# A minibinder against the addiction module toxin RelE

The target was the addiction module toxin RelE from Pseudomonadota.

Target sequence: MSPWHVTLLPAAEAELLRIPNDMQARFVHICELLESFGPHNVGLPHIRHLKDKLWEIRITGRDGIARAIYVASGEKTLTIPHVFIKKTQKTPQKNMAIAQKRLQSLHHG

Starting binder sequence: MSEKKIELLEYVDNASKQFLKKFKADREKNGGTSILGDSIAKEFLNEFGPVLKELDKLEKEEYEQ

Predicted complex (target, then binder):
Amino acid sequence: MSPWHVTLLPAAEAELLRIPNDMQARFVHICELLESFGPHNVGLPHIRHLKDKLWEIRITGRDGIARAIYVASGEKTLTIPHVFIKKTQKTPQKNMAIAQKRLQSLHHG
Amino acid sequence: MSEKKIELLEYVDNASKQFLKKFKADREKNGGTSILGDSIAKEFLNEFGPVLKELDKLEKEEYEQ
């Protein structure tokens, strides 16, 4: 029985489907770990805390690293508003802002 | 990144193509479910579990070193 539930906002799902195949496959696997064991029991190196309620899934592939930002929402639900490929170190704040804006849009414009 | 990890990632990248084609089509058709609510994703994980677990092990070793 899986006590956790991982879901993506539509924009994040579109972003996920555009990353390389090996990263998509690993993302699905990490989601299985999160749903089966919960984020507290998965831990590093798969997930890490970013700021406030924001967490990050690290997805390593042949050609780089993708990241999925998530928040805990409601009881045992992880919501992913944003998936992106890290090309440089330069934009963690930009990606956090994108995630936060998409999460705010869920409640109202 | 180790040579073994690169080899496993290449294998997964190639082997996952049919899964991802089916997975994308299913989500476009049915939509709205969690990732693990998708039976296609579960079949993939069952088939490729050993390789994915080995990748986890290698990545964990890199992190701890």

All structures and effects on binding described here were predicted by computation, and none was measured at the bench.

## The binder's loop and the acidic residues of helix 2

Round 1 made the binder edits I35→V/L36→A/K60→L and gave a predicted gain. In the loop between the binder's helices, I35 had rested against target L8, F27 and C31. The smaller valine lay against target V6, F27, V28 and C31, and its backbone formed hydrogen bonds with the V6 backbone and with target E35. Binder A36 kept the leucine's contact with target E32, and the backbones of binder A36 and G37 also bonded to target E35.

Smaller side chains probably let the loop backbone settle closer, although neither loop edit was tested alone. Position 60, on helix 2, only grazed target P45 before and after. All three edits were carried forward in the parent sequence, the best design so far.

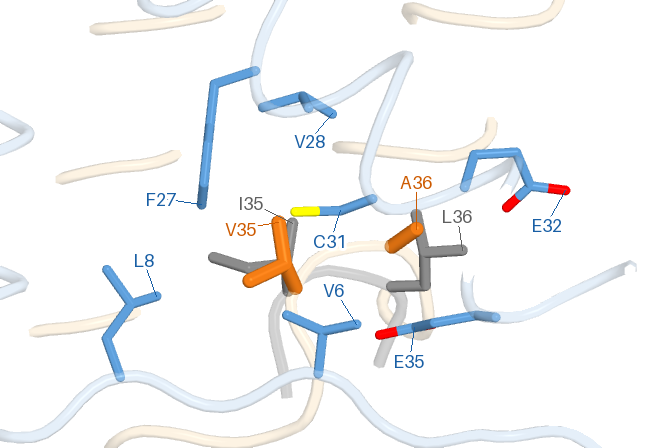
Binder edits I35→V/L36→A are shown near target V6, F27, V28, C31 and E35, with old side chains gray, new ones orange and target residues blue. Dashes in these pictures mark polar contacts in a single prediction; the text counts only contacts that most of the models share.

Round 2 tried D56→L on helix 2, which ranked far worse than the parent sequence. The aspartate had formed a salt bridge with target R26 and a hydrogen bond with target H29, while touching target H46. Leucine can supply neither polar interaction, which may explain why the variant could not be placed reliably on the target. The edit was discarded.

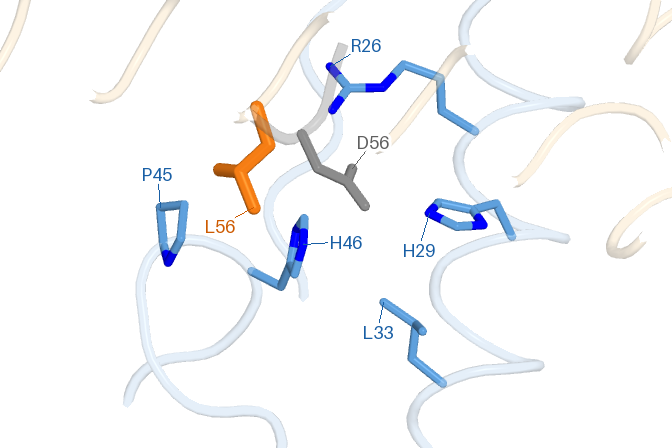
Binder edit D56→L is overlaid on the parent's pose beside target R26, H29 and H46.

In round 3, E59→Y brought a large predicted loss and was also dropped. One helical turn beyond binder D56, the glutamate had paired with the same target R26 and hydrogen-bonded to target T60. With tyrosine, no dependable complex emerged, suggesting that a bulky neutral ring was a poor substitute for a carboxylate beside this arginine.

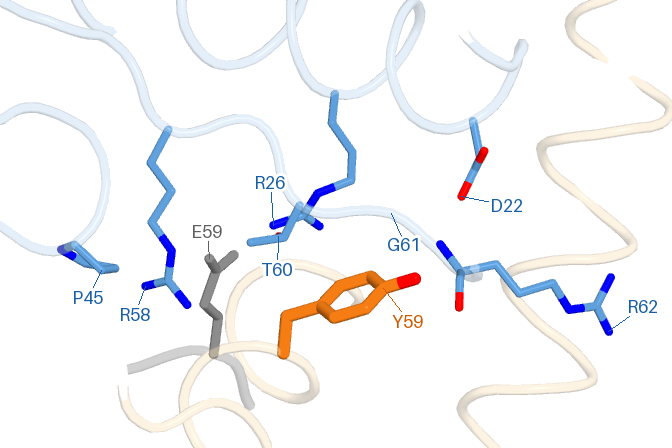
Binder edit E59→Y is shown with target R26, R58 and T60.

## Packing positions on both helices

Round 4 combined L9→E/F44→D/Y63→H, and predicted affinity was far lower. Binder L9 on helix 1 had lain against target G61 and R62. On helix 2, F44 had covered target A25, and Y63 had met target L44 and P45. The variant had no well-defined binding position and was set aside. Making these packing residues charged or more polar plausibly removed useful nonpolar surface, but the loss could not be assigned to any one edit.

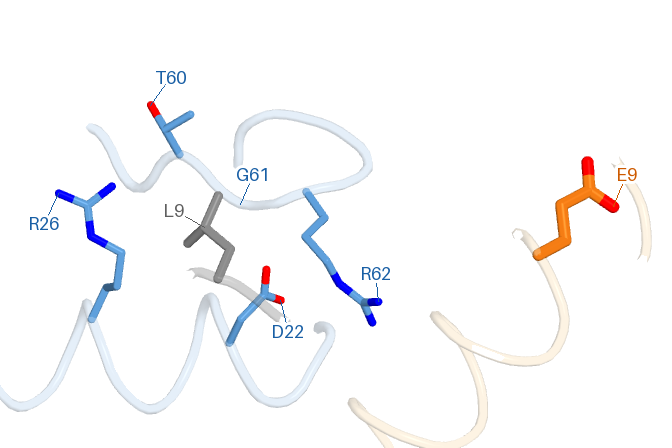
Binder edit L9→E is overlaid on the parent's pose near target R26, G61 and R62.

## The loop beside the target's N-terminal strand

The loop edit T33→I, in round 5, left the ranking about the same and was not kept. Both side chains merely brushed target V6 and T7, so the added hydrophobic surface apparently had little to bury against. The backbone hydrogen bonds from binder V35 and A36 to target E35 disappeared at no evident cost, as did the bond from binder D13 to the backbone of target N21.

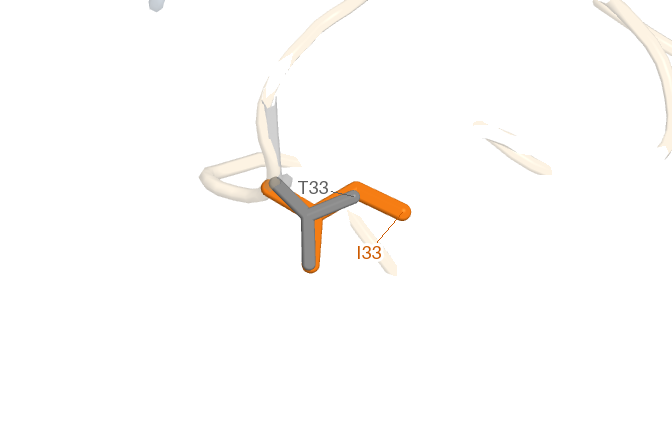
Binder edit T33→I is shown with no target residue near enough to be drawn.

Round 6 introduced S34→K, which was predicted to bind more weakly and was rejected. Lysine lay against target H5, just as serine had. Binder V35 gained contact with target L8 and binder A36 with target C31, while the hydrogen bonds from binder V35 to target E35 and from binder D13 to target N21 were lost. Those bonds had also vanished in round 5 without penalty, so the contacts did not clearly explain this loss.

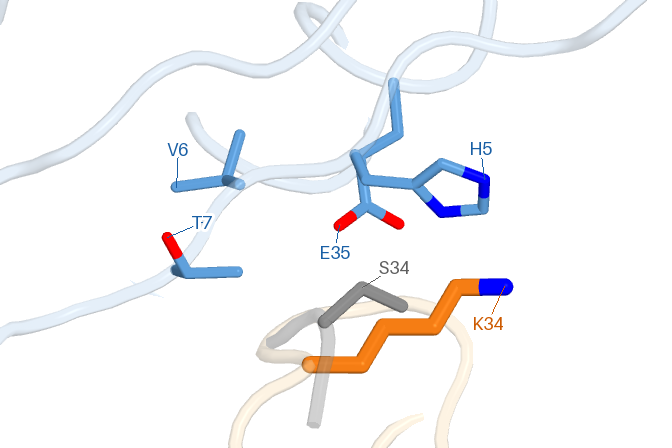
Binder edit S34→K is shown with target H5, V6, T7 and E35.

## The C-terminal end of helix 2

In round 7, L60→E made no appreciable difference to predicted affinity. Where leucine had only skimmed target P45, glutamate leaned on it and hydrogen-bonded to target H46, while binder D13 again lost its bond to target N21. A hydrogen bond at the rim of an interface often just replaces one to water, which may be why nothing was gained. The parent sequence kept L60.

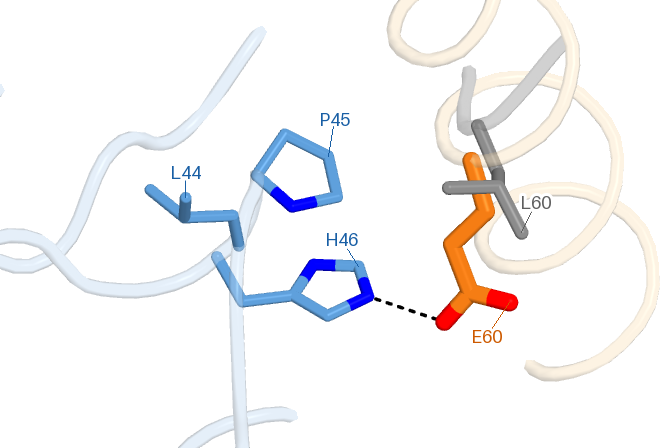
Binder edit L60→E is shown beside target L44, P45 and H46.

Round 8 applied S34→P/E59→R/L60→A, a combination expected to hurt badly. The binder's placement became uncertain, and none of the edits was retained. Arginine put a positive charge where binder E59 had paired with target R26, a likely cause in light of round 3. However, proline could also have distorted the loop beside target H5, and alanine shortened the side chain near target P45, so the effects could not be separated.

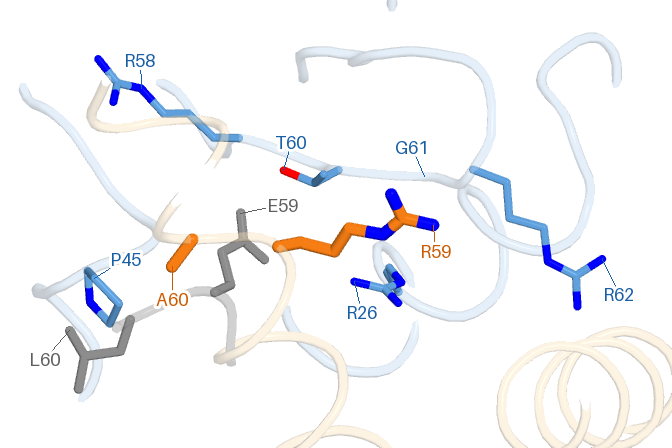
Binder edits E59→R/L60→A are shown with target R26, P45, R58 and T60.

## Around target R62 and E35

Round 9 placed E10→W on helix 1, and the design ranked about level with the parent sequence. Tryptophan touched target R62 as glutamate had, and the larger ring found no new partner. The position seemed tolerant of very different chemistry, and E10 stayed.

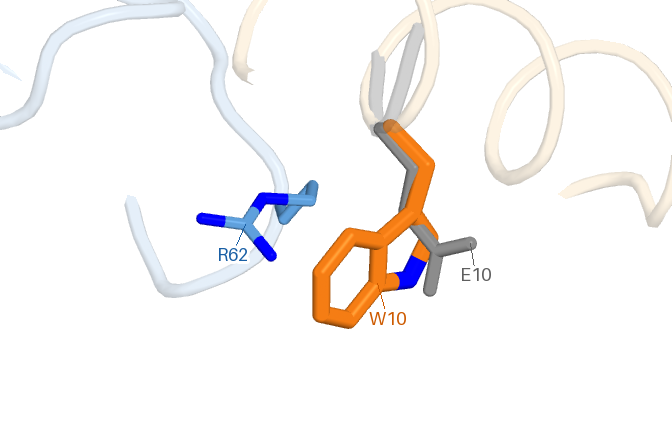
Binder edit E10→W is shown next to target R62.

With A36→S in round 10 came a large predicted loss. Serine preserved the alanine's contact with target E32 and its backbone bond to target E35, and even added packing and a side-chain hydrogen bond to E35. Meanwhile, the backbone of binder G37 lost its bond to that glutamate. The hydroxyl may have competed with the loop backbone, although this exchange hardly accounted for the size of the loss. Alanine was retained.

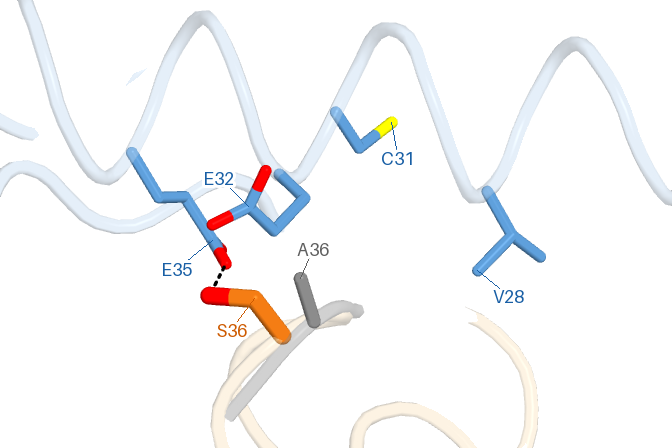
Binder edit A36→S is shown with target V28, C31, E32 and E35.

Round 11 tested D13→L on helix 1, and the variant was predicted to bind far more weakly. Despite lying near the like charge of target D22, the aspartate had hydrogen-bonded to the backbone of target N21 and D22 and formed a salt bridge with target R62. The leucine variant gave no trustworthy arrangement and was discarded. The polar interactions apparently outweighed any repulsion.

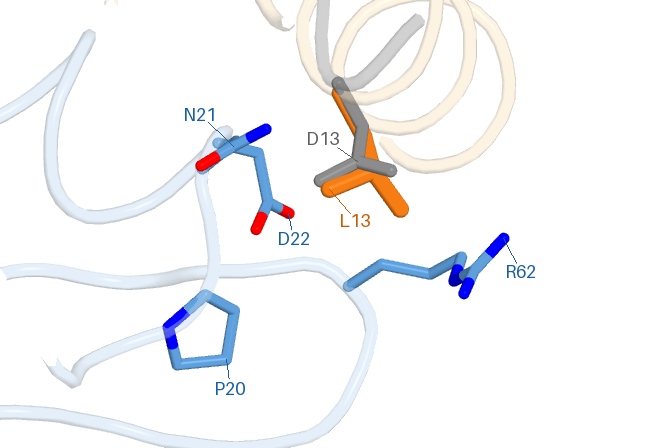
Binder edit D13→L is shown among target P20, N21, D22 and R62.

## The target's basic patch and hydrophobic patch

In round 12, L60→K restored the starting residue, with essentially no change in rank. Leucine's faint touch on target P45 gave way to no lasting contact at all. This reversal implied that the predicted gain of round 1 had come from the loop edits. The parent sequence continued with L60.

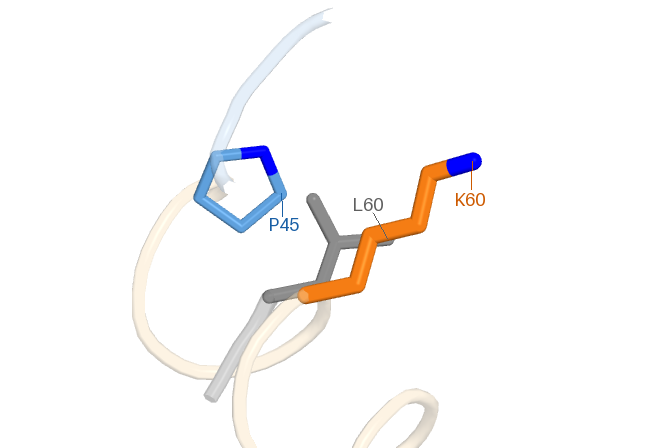
Binder edit L60→K is shown near target P45.

Round 13 made I6→D/V35→L/D56→E, which ranked far worse and was not carried forward. No reliable complex was obtained. Binder I6 had made no consistent target contact, though aspartate there could have destabilized helix 1. Leucine might have crowded the site of binder V35 among target V6, F27, V28 and C31, and the longer glutamate might have misaligned the bonds to target R26 and H29. The round could not distinguish these possibilities.

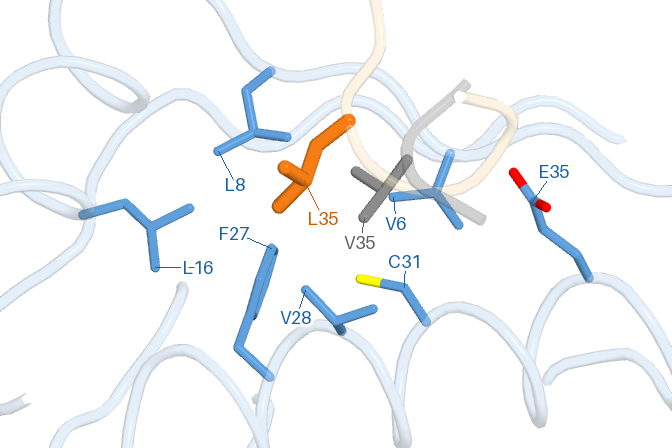
Binder edit V35→L is shown with target V6, L8, F27, V28 and C31.

Predicted affinity was far lower after E59→K in round 14, and the glutamate stayed. Its salt bridge with target R26 and hydrogen bond to target T60 had been part of a well-defined interface, whereas the lysine variant's position was unresolved. Charge repulsion may have contributed, but neutral tyrosine had also fared badly, so loss of the carboxylate was the simpler shared explanation.

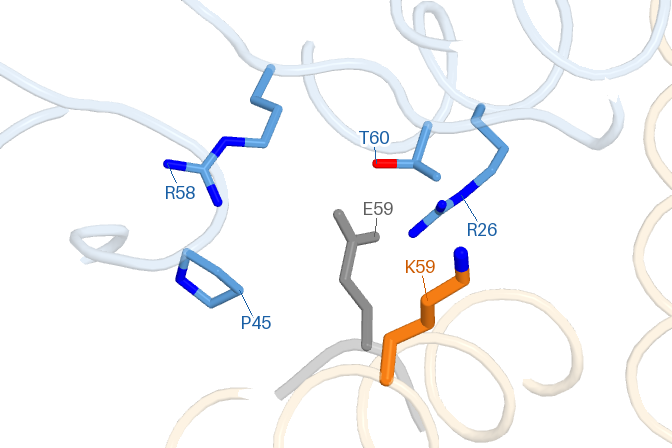
Binder edit E59→K is overlaid on the parent's pose beside target R26, R58 and T60.

## Along the target helix from N21 to E35

Round 15 introduced G49→R on helix 2, and the design was predicted to bind more tightly. Glycine had made no persistent contact, whereas arginine reached target E32 and formed a salt bridge. That new charge pair probably supplied the gain, even though binder L52 lost contact with target R26 and binder D13 lost its bond to target N21. This variant became the parent sequence.

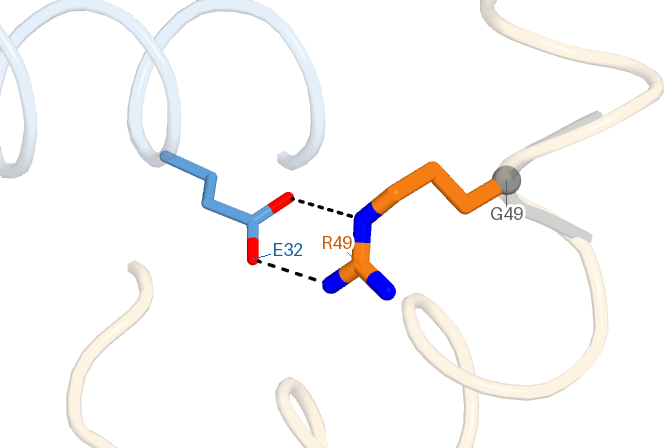
Binder edit G49→R is shown with target E32.

In round 16, L20→I on helix 1 ranked worse and was dropped. Both isomers lay against target N21 and Q24. Elsewhere, binder D56 gained packing against target H29, binder K5 moved away from the like charge of target R26, and binder G37 lost its backbone bond to target E35. Isoleucine branches closer to the backbone and may have shifted the fit, but the local contacts offered no clear explanation.

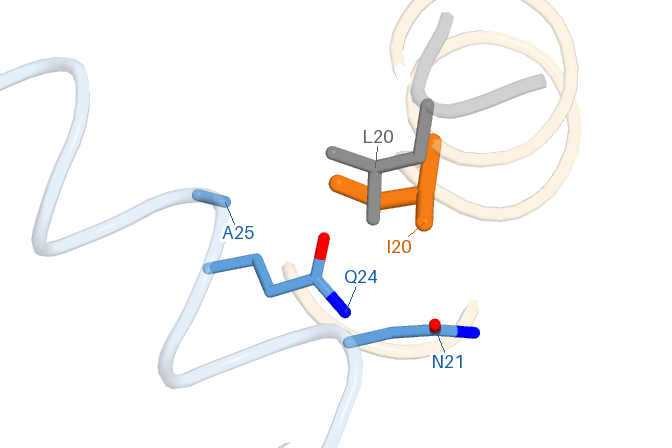
Binder edit L20→I is shown beside target N21, Q24 and A25.

Round 17 tried D56→A, with a large predicted loss. Alanine could not reproduce the aspartate's salt bridge to target R26 or its hydrogen bond to target H29, and no convincing binding mode was found. Since small alanine and larger leucine both fared badly, the missing carboxylate was a likelier cause than size. The parent sequence kept D56.

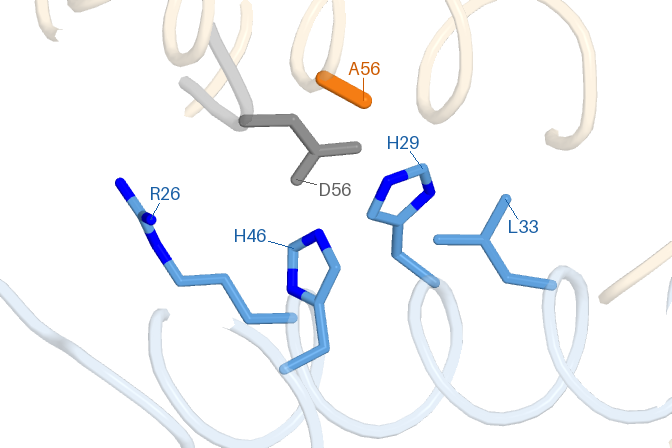
Binder edit D56→A is shown with target R26, H29, L33 and H46.

The helix 2 edit L55→I, in round 18, gave higher predicted affinity and entered the parent sequence. Isoleucine rested against target R26 as leucine had, and binder L52 regained its contact with that arginine. The altered branching may have let the neighboring nonpolar side chains fit better around the arginine's aliphatic stem.

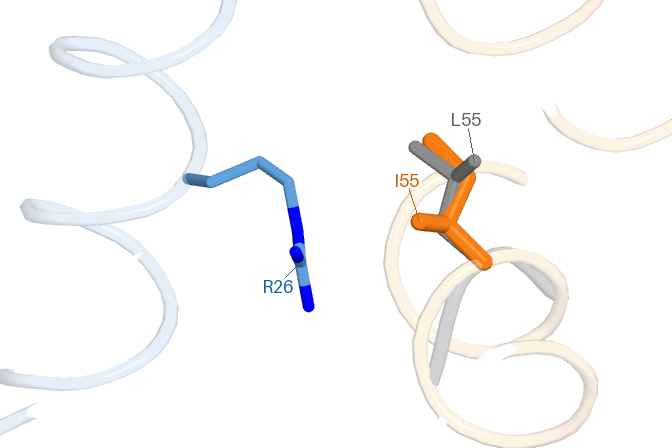
Binder edit L55→I is shown against target R26.

## The edge of the loop

Round 19 made T33→G, which was expected neither to help nor to hurt and was not adopted. Like threonine, glycine made only glancing contact with target V6 and T7, although binder V35 lost its packing against V6. Together with round 5, this suggested that the side chain at position 33 contributed little.

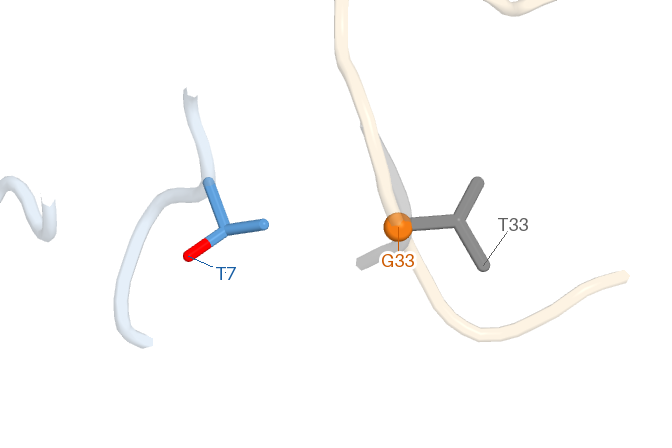
Binder edit T33→G is shown near target T7.

## What RelE wants from a binder

The best design came from round 18 and carried I35→V/L36→A/G49→R/L55→I/K60→L. It ranked far better than the starting binder, and its interface was predicted with confidence.

Final binder sequence: MSEKKIELLEYVDNASKQFLKKFKADREKNGGTSVAGDSIAKEFLNEFRPVLKEIDKLELEEYEQ

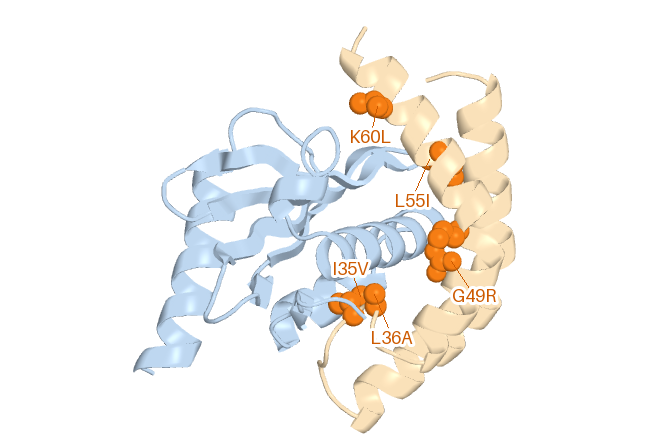
The whole final complex is shown with the target pale blue, the binder pale orange and the side chains that differ from the start as orange spheres.

The predictions favored carboxylates facing the target's arginines. In the final model, binder D13 paired with target R62, binder D56 with target R26, and binder E59 with target R26 and R58. Every variant that replaced one of these residues suffered a large predicted loss. Complementary charge was also favored at binder position 49, where arginine reached target E32.

For packing, the predictions preferred a compact binder loop, with V35 in the hydrophobic patch around target F27 and C31 and A36 beside it. Shape preferences depended on the site, with isoleucine ranking better at binder position 55 and leucine at position 20. Binder L9, F44 and Y63 appeared worth preserving, though they were tested only as a group.

Binder positions 10, 33 and 60 tolerated the single edits tried but offered no predicted gain. The predictions argued against neutral side chains at binder positions 13, 56 and 59, a positive charge at 59, lysine at 34 and serine at 36.